# Tuning a minibinder against a DUF2750 protein

The starting design is a 63-residue minibinder that lays its first strand along a DUF2750 domain-containing protein from Bacteroidota and rests a helix on a neighboring patch.

Target: MNLKEKENIIKLEPFKRYQYFIKKIADFEELWTIVNENGDYAISEVDDHSLISFWTAEEFILSNLDKGWENYRPLKICLEDLENELFKIIASENYLVNVFPINGKSGFVVSLEEFRRDLNEELDKIQ

Starting design: MTRDVLIIREDRTLRLIIIGGESVTLTISPGISSDEFYSLIKEKFRELGYEFDEKNYTATPIQ

Modelled complex:
Amino acid sequence: MNLKEKENIIKLEPFKRYQYFIKKIADFEELWTIVNENGDYAISEVDDHSLISFWTAEEFILSNLDKGWENYRPLKICLEDLENELFKIIASENYLVNVFPINGKSGFVVSLEEFRRDLNEELDKIQ
Amino acid sequence: MTRDVLIIREDRTLRLIIIGGESVTLTISPGISSDEFYSLIKEKFRELGYEFDEKNYTATPIQ
Repeated sequence: MNLKEKENIIKLEPFKRYQYFIKKIADFEELWTIVNENGDYAISEVDDHSLISFWTAEEFILSNLDKGWENYRPLKICLEDLENELFKIIASENYLVNVFPINGKSGFVVSLEEFRRDLNEELDKIQ
Repeated sequence: MTRDVLIIREDRTLRLIIIGGESVTLTISPGISSDEFYSLIKEKFRELGYEFDEKNYTATPIQ
């Protein structure tokens, strides 16, 4: 992804980044999150909500790691593992999905049910 | 003072949270357009006395 394309994406407001995110991960069948040295997912606590964060590419993570996340690293997740493993964790822990947070701010946040529905609708368009 | 905003969508509900402040909910129609989506949010924030910045997701008190 070239520099100008990256700059255009980070200028989008959070809802537009969410729409971009859904289309991208459905098309490329992969997404990214962050984990600690033990492989535990990074969870943000905001206003009594527990958030798991996702991005479309490693480079958006590396340029946006804040204080408090310096011991975390990017982890690529294929869509198959998301559906078969990670969705179960998100459901059992009652996490919300924080999409494409940048500049030290939360992204657009959706429930797991909303995320699964939007993703499935996009996947149906490709099929 | 400008405050960060968290917006959570769950089912037909938007929860608008002013970080460190108040929160309110909206019910939204299925298939709402992006323009209608932000018009409703801005209207709700104005009712609360805030100007909502949709680019940065912040709320600034209207003086």

Residues belong to the binder unless marked as the target's. In the first strand, I7 and R9 form backbone hydrogen bonds with target V109, and R9 adds another with target S111. L6 and I8 lie against a largely nonpolar surface, while helix residues F37 and Y38 meet target F15.

All structures and outcomes here are computed, and none has been confirmed by experiment.

## Mutant 1

D4 forms a salt bridge with target K105, and helix residue S34 grazes target F15, K16 and Q19. Is D to W at position 4, with S to Y at position 34, predicted to strengthen or weaken binding?

It is predicted to weaken it, so the starting design remains the running best. Y34 gains packing and a hydrogen bond to target E13, while W4 merely rests against target K105. The lost charge pair may outweigh those gains, though neither substitution is tested alone.

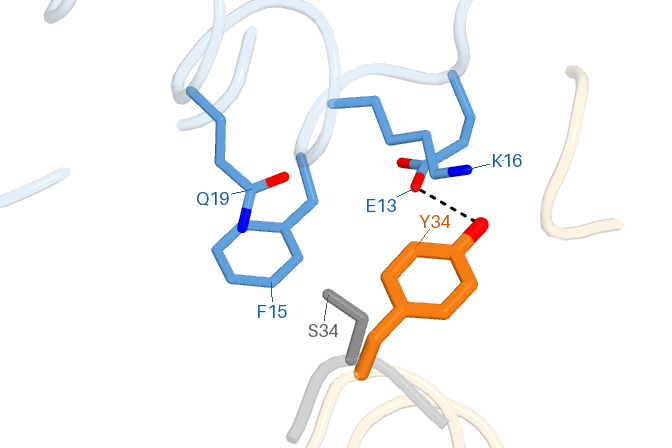
S to Y at position 34, with the old side chain gray, the new one orange, and target E13, F15, K16 and Q19 blue. These views use one predicted model apiece and draw its polar contacts as dashes; the text counts only contacts that most of the models share.

## Mutant 2

Loop residue I19 only brushes target V46. Would I to V at position 19 be an upgrade for binding?

Yes, a predicted upgrade, and it becomes the running best. V19 settles against target V46, L14 reaches target F108, and K55 hydrogen-bonds to the backbone of target K11, although I17 leaves target D47. The shorter side chain may let the binder seat more closely.

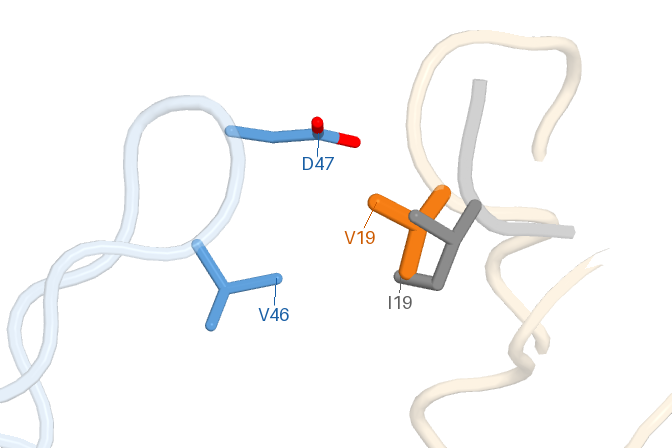
I to V at position 19, beside target V46 and D47.

## Mutant 3

Loop residue K55 bonds to the backbone of target K11, and strand residue Y57 lies against target P14. Does binding get worse or better with K to L at position 55 and Y to N at position 57?

Far worse, by prediction. L55 meets target E13 and N57 bonds to target S106, but both old contacts go, and I7 and L14 stop packing against target F108. The new contacts seem poor compensation.

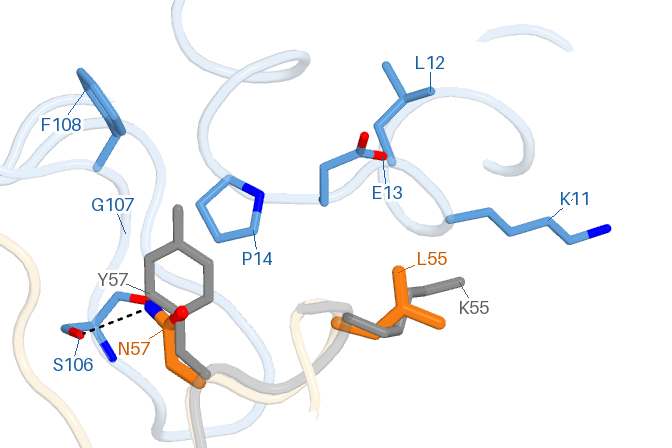
K to L at position 55 and Y to N at position 57, with target K11, E13, P14, S106 and F108.

## Mutant 4

F37 touches target F15 and F108, while loop residue N56 grazes target K105. How does a mutant with F to L at position 37 and N to D at position 56 compare with the running best?

It is predicted to bind more tightly, and both substitutions carry forward. L37 retains only target F15, and D56 still scarcely reaches target K105. Elsewhere, D11 gains a salt bridge with target R117, and S34 engages target E13 and F15. A smaller residue may let the helix settle, but the credit belongs to the pair.

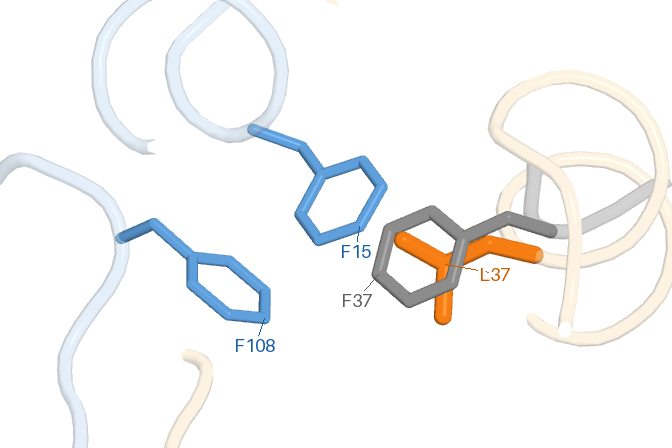
F to L at position 37, beside target F15 and F108.

## Mutant 5

L6 nestles against target V46 and V109. Is H in its place, L to H at position 6, worth synthesizing for tighter binding?

No, it is predicted to bind far worse. H6 keeps target V46 and bonds to target S106 but loses target V109. V19 and G20 also release target V46 and D47, respectively. A polar ring probably suits the two valines less well than leucine does.

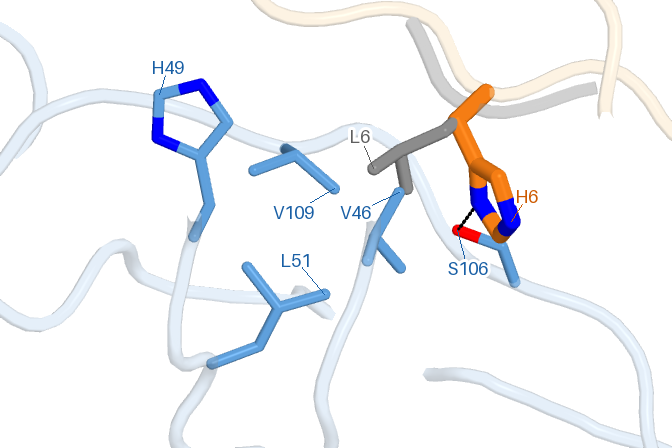
L to H at position 6, among target V46, H49, L51, S106 and V109.

## Mutant 6

I8 contacts target H49, L96 and V109, and second-strand L14 meets target F108. Should I to L at position 8, with L to K at position 14, strengthen or weaken binding?

It is predicted to weaken it greatly. No reliable pose emerges, so the new contacts are unknown. Altered branching at position 8 or a charge beside an aromatic ring could each be responsible.

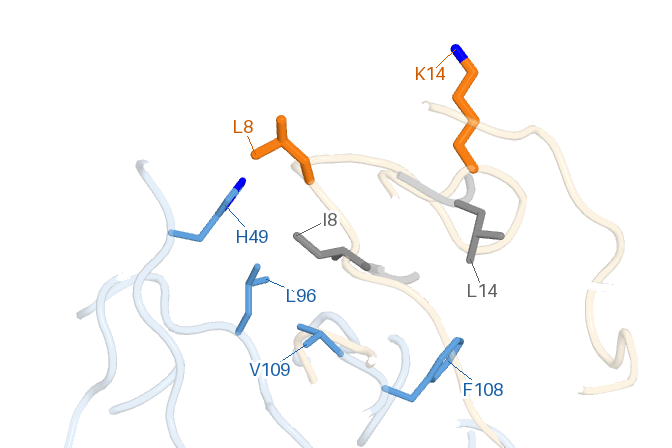
I to L at position 8 and L to K at position 14, laid onto the earlier pose with target H49, L96, F108 and V109.

## Mutant 7

First-strand V5 makes only glancing contact with target S106. Suppose someone swaps V to A at position 5. Is that an upgrade?

No, the prediction is more of a wash, and V5 stays. A5 makes the same faint contact, suggesting that valine's extra bulk adds little here.

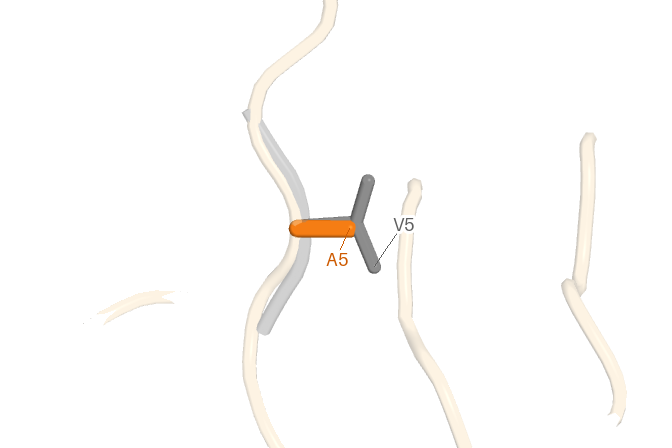
V to A at position 5, with no target residue near enough to draw.

## Mutant 8

V5 skims target S106, and L6 covers target V46 and V109. Does binding improve or worsen with V to I at position 5 and L to E at position 6?

It is expected to worsen sharply. I5 has no stable contact, and E6 trades target V109 for a hydrogen bond to target S106, as histidine does. Charge on this nonpolar patch is the likelier cause, though it is not isolated.

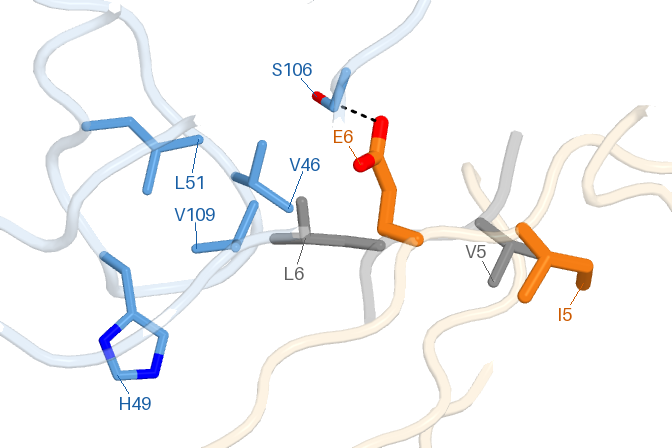
V to I at position 5 and L to E at position 6, with target V46, S106 and V109.

## Mutant 9

L6 sits on the target's two valines, and K55 holds the backbone of target K11. How does binding compare with the running best after L to N at position 6 and K to E at position 55?

Modelled binding is much weaker. N6 also bonds to target S106 and loses target V109, while E55 gives up target K11 and just grazes target E13. Either loss could matter, but every polar replacement at position 6 shows the same unfavorable-looking trade.

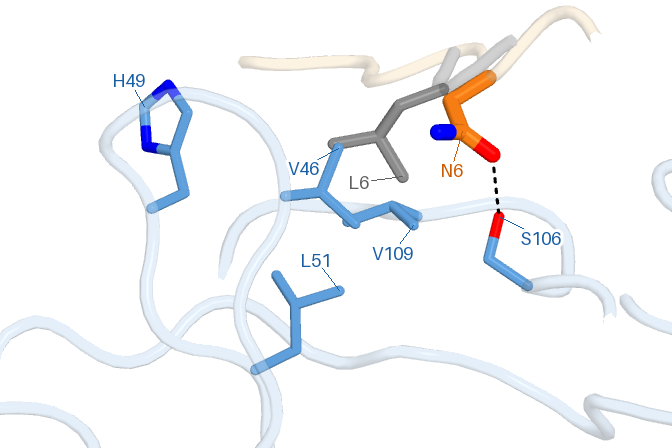
L to N at position 6, among target V46, H49, L51, S106 and V109.

## Mutant 10

Y38 packs against and hydrogen-bonds to target E13 and F15, while Y57 touches target P14 and F108. If tighter binding is the goal, is Y to F at position 38, with Y to H at position 57, worth making?

No, predicted binding is far worse, and the binder cannot be placed with confidence. Phenylalanine lacks tyrosine's hydrogen-bonding hydroxyl, and histidine offers a smaller, more polar ring, so either might loosen the fit.

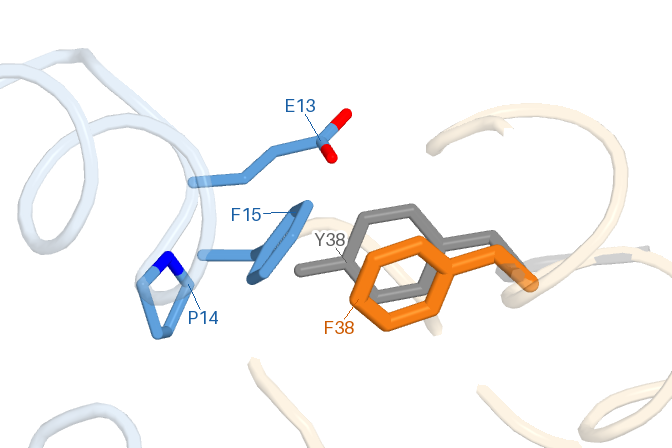
Y to F at position 38, beside target E13, P14 and F15.

## Mutant 11

Loop residue E54 brushes target E13 and P14, and strand residue T58 brushes target K105. Is E to R at position 54, with T to E at position 58, predicted to strengthen or weaken binding?

It is predicted to weaken it severely, leaving no trustworthy pose. Both new charges look complementary to their target neighbors, and the faint original contacts do not explain the result.

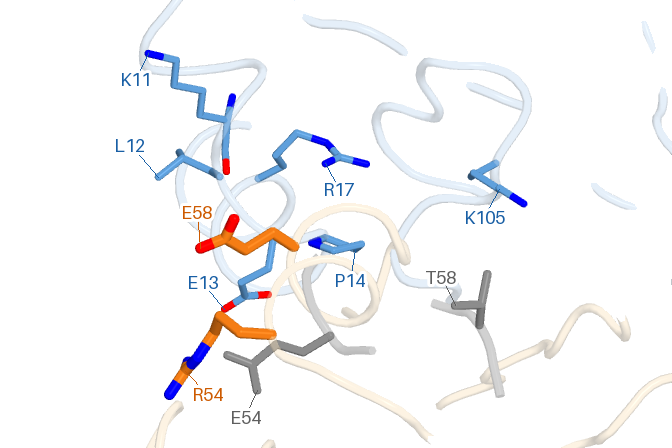
E to R at position 54 and T to E at position 58, laid onto the earlier pose with target E13, P14, R17 and K105.

## Mutant 12

E54 lies at the fringe of target E13 and P14. Would E to P at position 54 be an upgrade?

No, it is a large predicted downgrade. P54 keeps those slight contacts and L37 gains target F108, but K55 loses its bond to target K11. Proline may restrict the loop that positions this lysine. A sensitive loop would also fit mutant 11.

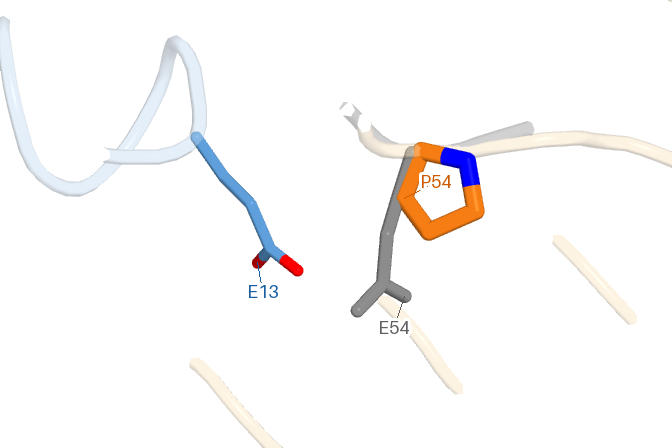
E to P at position 54, beside target E13.

## Mutant 13

Second-strand R15 grazes target H49, and loop residue P30 has no consistent target contact. Does binding get worse or better with R to E at position 15 and P to R at position 30?

Better, according to the prediction, and this becomes the running best. E15 still hardly reaches target H49, while R30 sits near the like charge of target R117, which would normally repel it. The contacts do not explain the gain, and neither substitution can claim it alone.

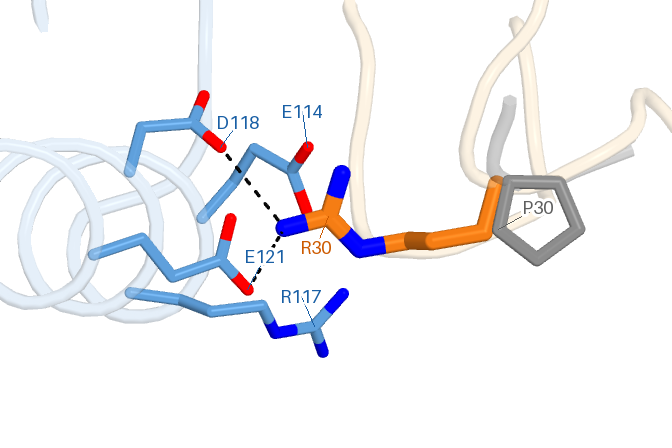
P to R at position 30, with target E114, R117, D118 and E121.

## Mutant 14

Besides its backbone bonds, R9 touches target F108 and forms a salt bridge with target E114. Loop residue S33 skims target F15. How does R to L at position 9, with S to I at position 33, compare with the running best?

It is predicted to bind much more weakly. L9 preserves the backbone bonds and packing but loses the salt bridge. I33 reaches target F15 and F108, while S34 and L37 come off target F15. Both the missing charge pair and a displaced helix are plausible causes.

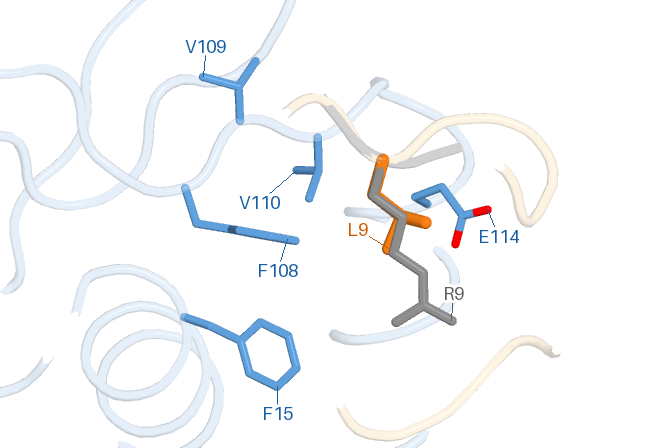
R to L at position 9, with target F15, F108, V109 and E114.

## Mutant 15

First-strand E10 rests on target S111, and K55 bonds to target K11. Is E to D at position 10, with K to L at position 55, worth synthesizing?

No, computed binding is far worse. D10 adds a hydrogen bond to target S111 and D56 pairs with target K105, yet L55 has no lasting contact and Y38 loses its bond to target E13. Removing the lysine may outweigh the additions.

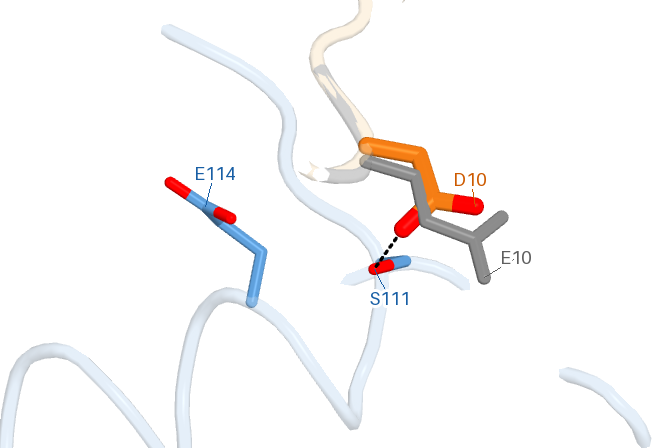
E to D at position 10, beside target S111 and E114.

## Mutant 16

I7 lies on target F108 and pairs with the backbone of target V109. S34 bonds to target E13 and touches target F15 and K16. Should I to L at position 7, with S to D at position 34, strengthen or weaken binding?

It is predicted to weaken it greatly. L7 loses both contacts and only grazes target V46 and D47, D34 finds no steady partner, and Y38 loses its hydrogen bonds. Leucine favors strands less than isoleucine does, and aspartate may repel target E13, so either could contribute.

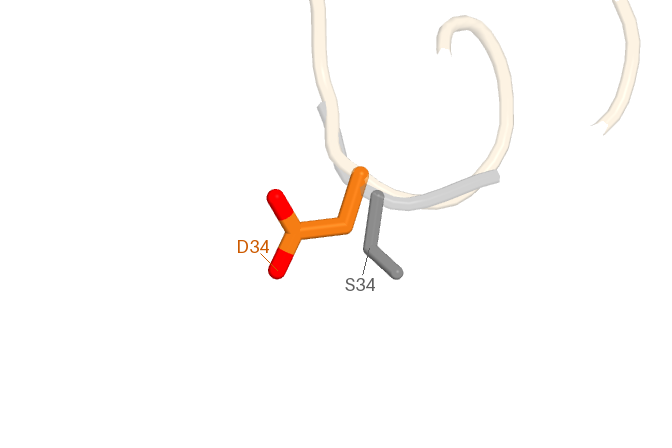
S to D at position 34, with the old binder laid onto the new pose and no target residue near enough to draw.

## Mutant 17

K55 hydrogen-bonds to the backbone of target K11. Would K to L at position 55, on its own, be an upgrade?

No, it is a steep predicted downgrade. L55 has no steady contact and the pose shifts. L37 and A59 gain packing, but V19, G20 and S34 lose contacts with target V46, D47 and E13, respectively. The lysine appears to anchor the pose, consistent with mutants 3, 9 and 15.

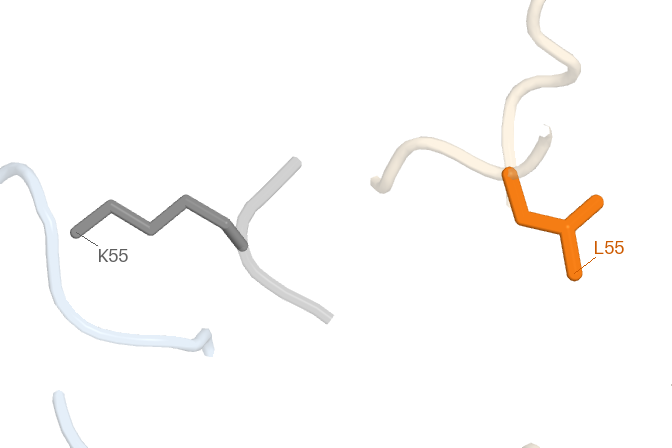
K to L at position 55, with the old binder laid onto the new pose and no target residue within drawing range.

## What the target favors

The best design overall is mutant 13, predicted to bind far better than the start, with a confidently modelled interface. It carries I to V at position 19, F to L at position 37, N to D at position 56, R to E at position 15 and P to R at position 30.

Final design: MTRDVLIIREDRTLELIIVGGESVTLTISRGISSDELYSLIKEKFRELGYEFDEKDYTATPIQ

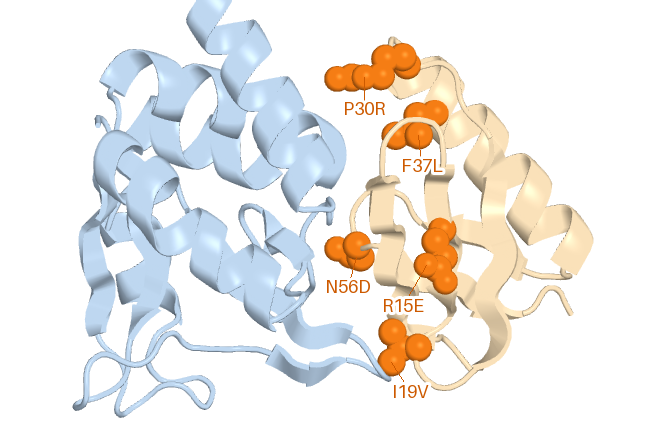
The final complex, with the target pale blue, the binder pale orange and side chains that differ from the start as orange spheres.

The predictions favor a first strand that pairs with the backbone of target V109 and S111. Position 6 calls for a nonpolar side chain such as leucine, while position 5 tolerates alanine. Paired substitutions suggest keeping branched I7 and I8, nonpolar L14, and positive R9 opposite target E114.

Around that strand, they favor compact valine at position 19 against target V46 and lysine at position 55 reaching the backbone of target K11. Less directly, they support acidic D4, small neutral S34, aliphatic L37, and tyrosines at positions 38 and 57. E15, R30 and D56 arrive in beneficial pairs, but their individual roles are unresolved.

The predictions argue against polar residues at position 6, proline at position 54 and replacing K55, even when the substitution brings new contacts.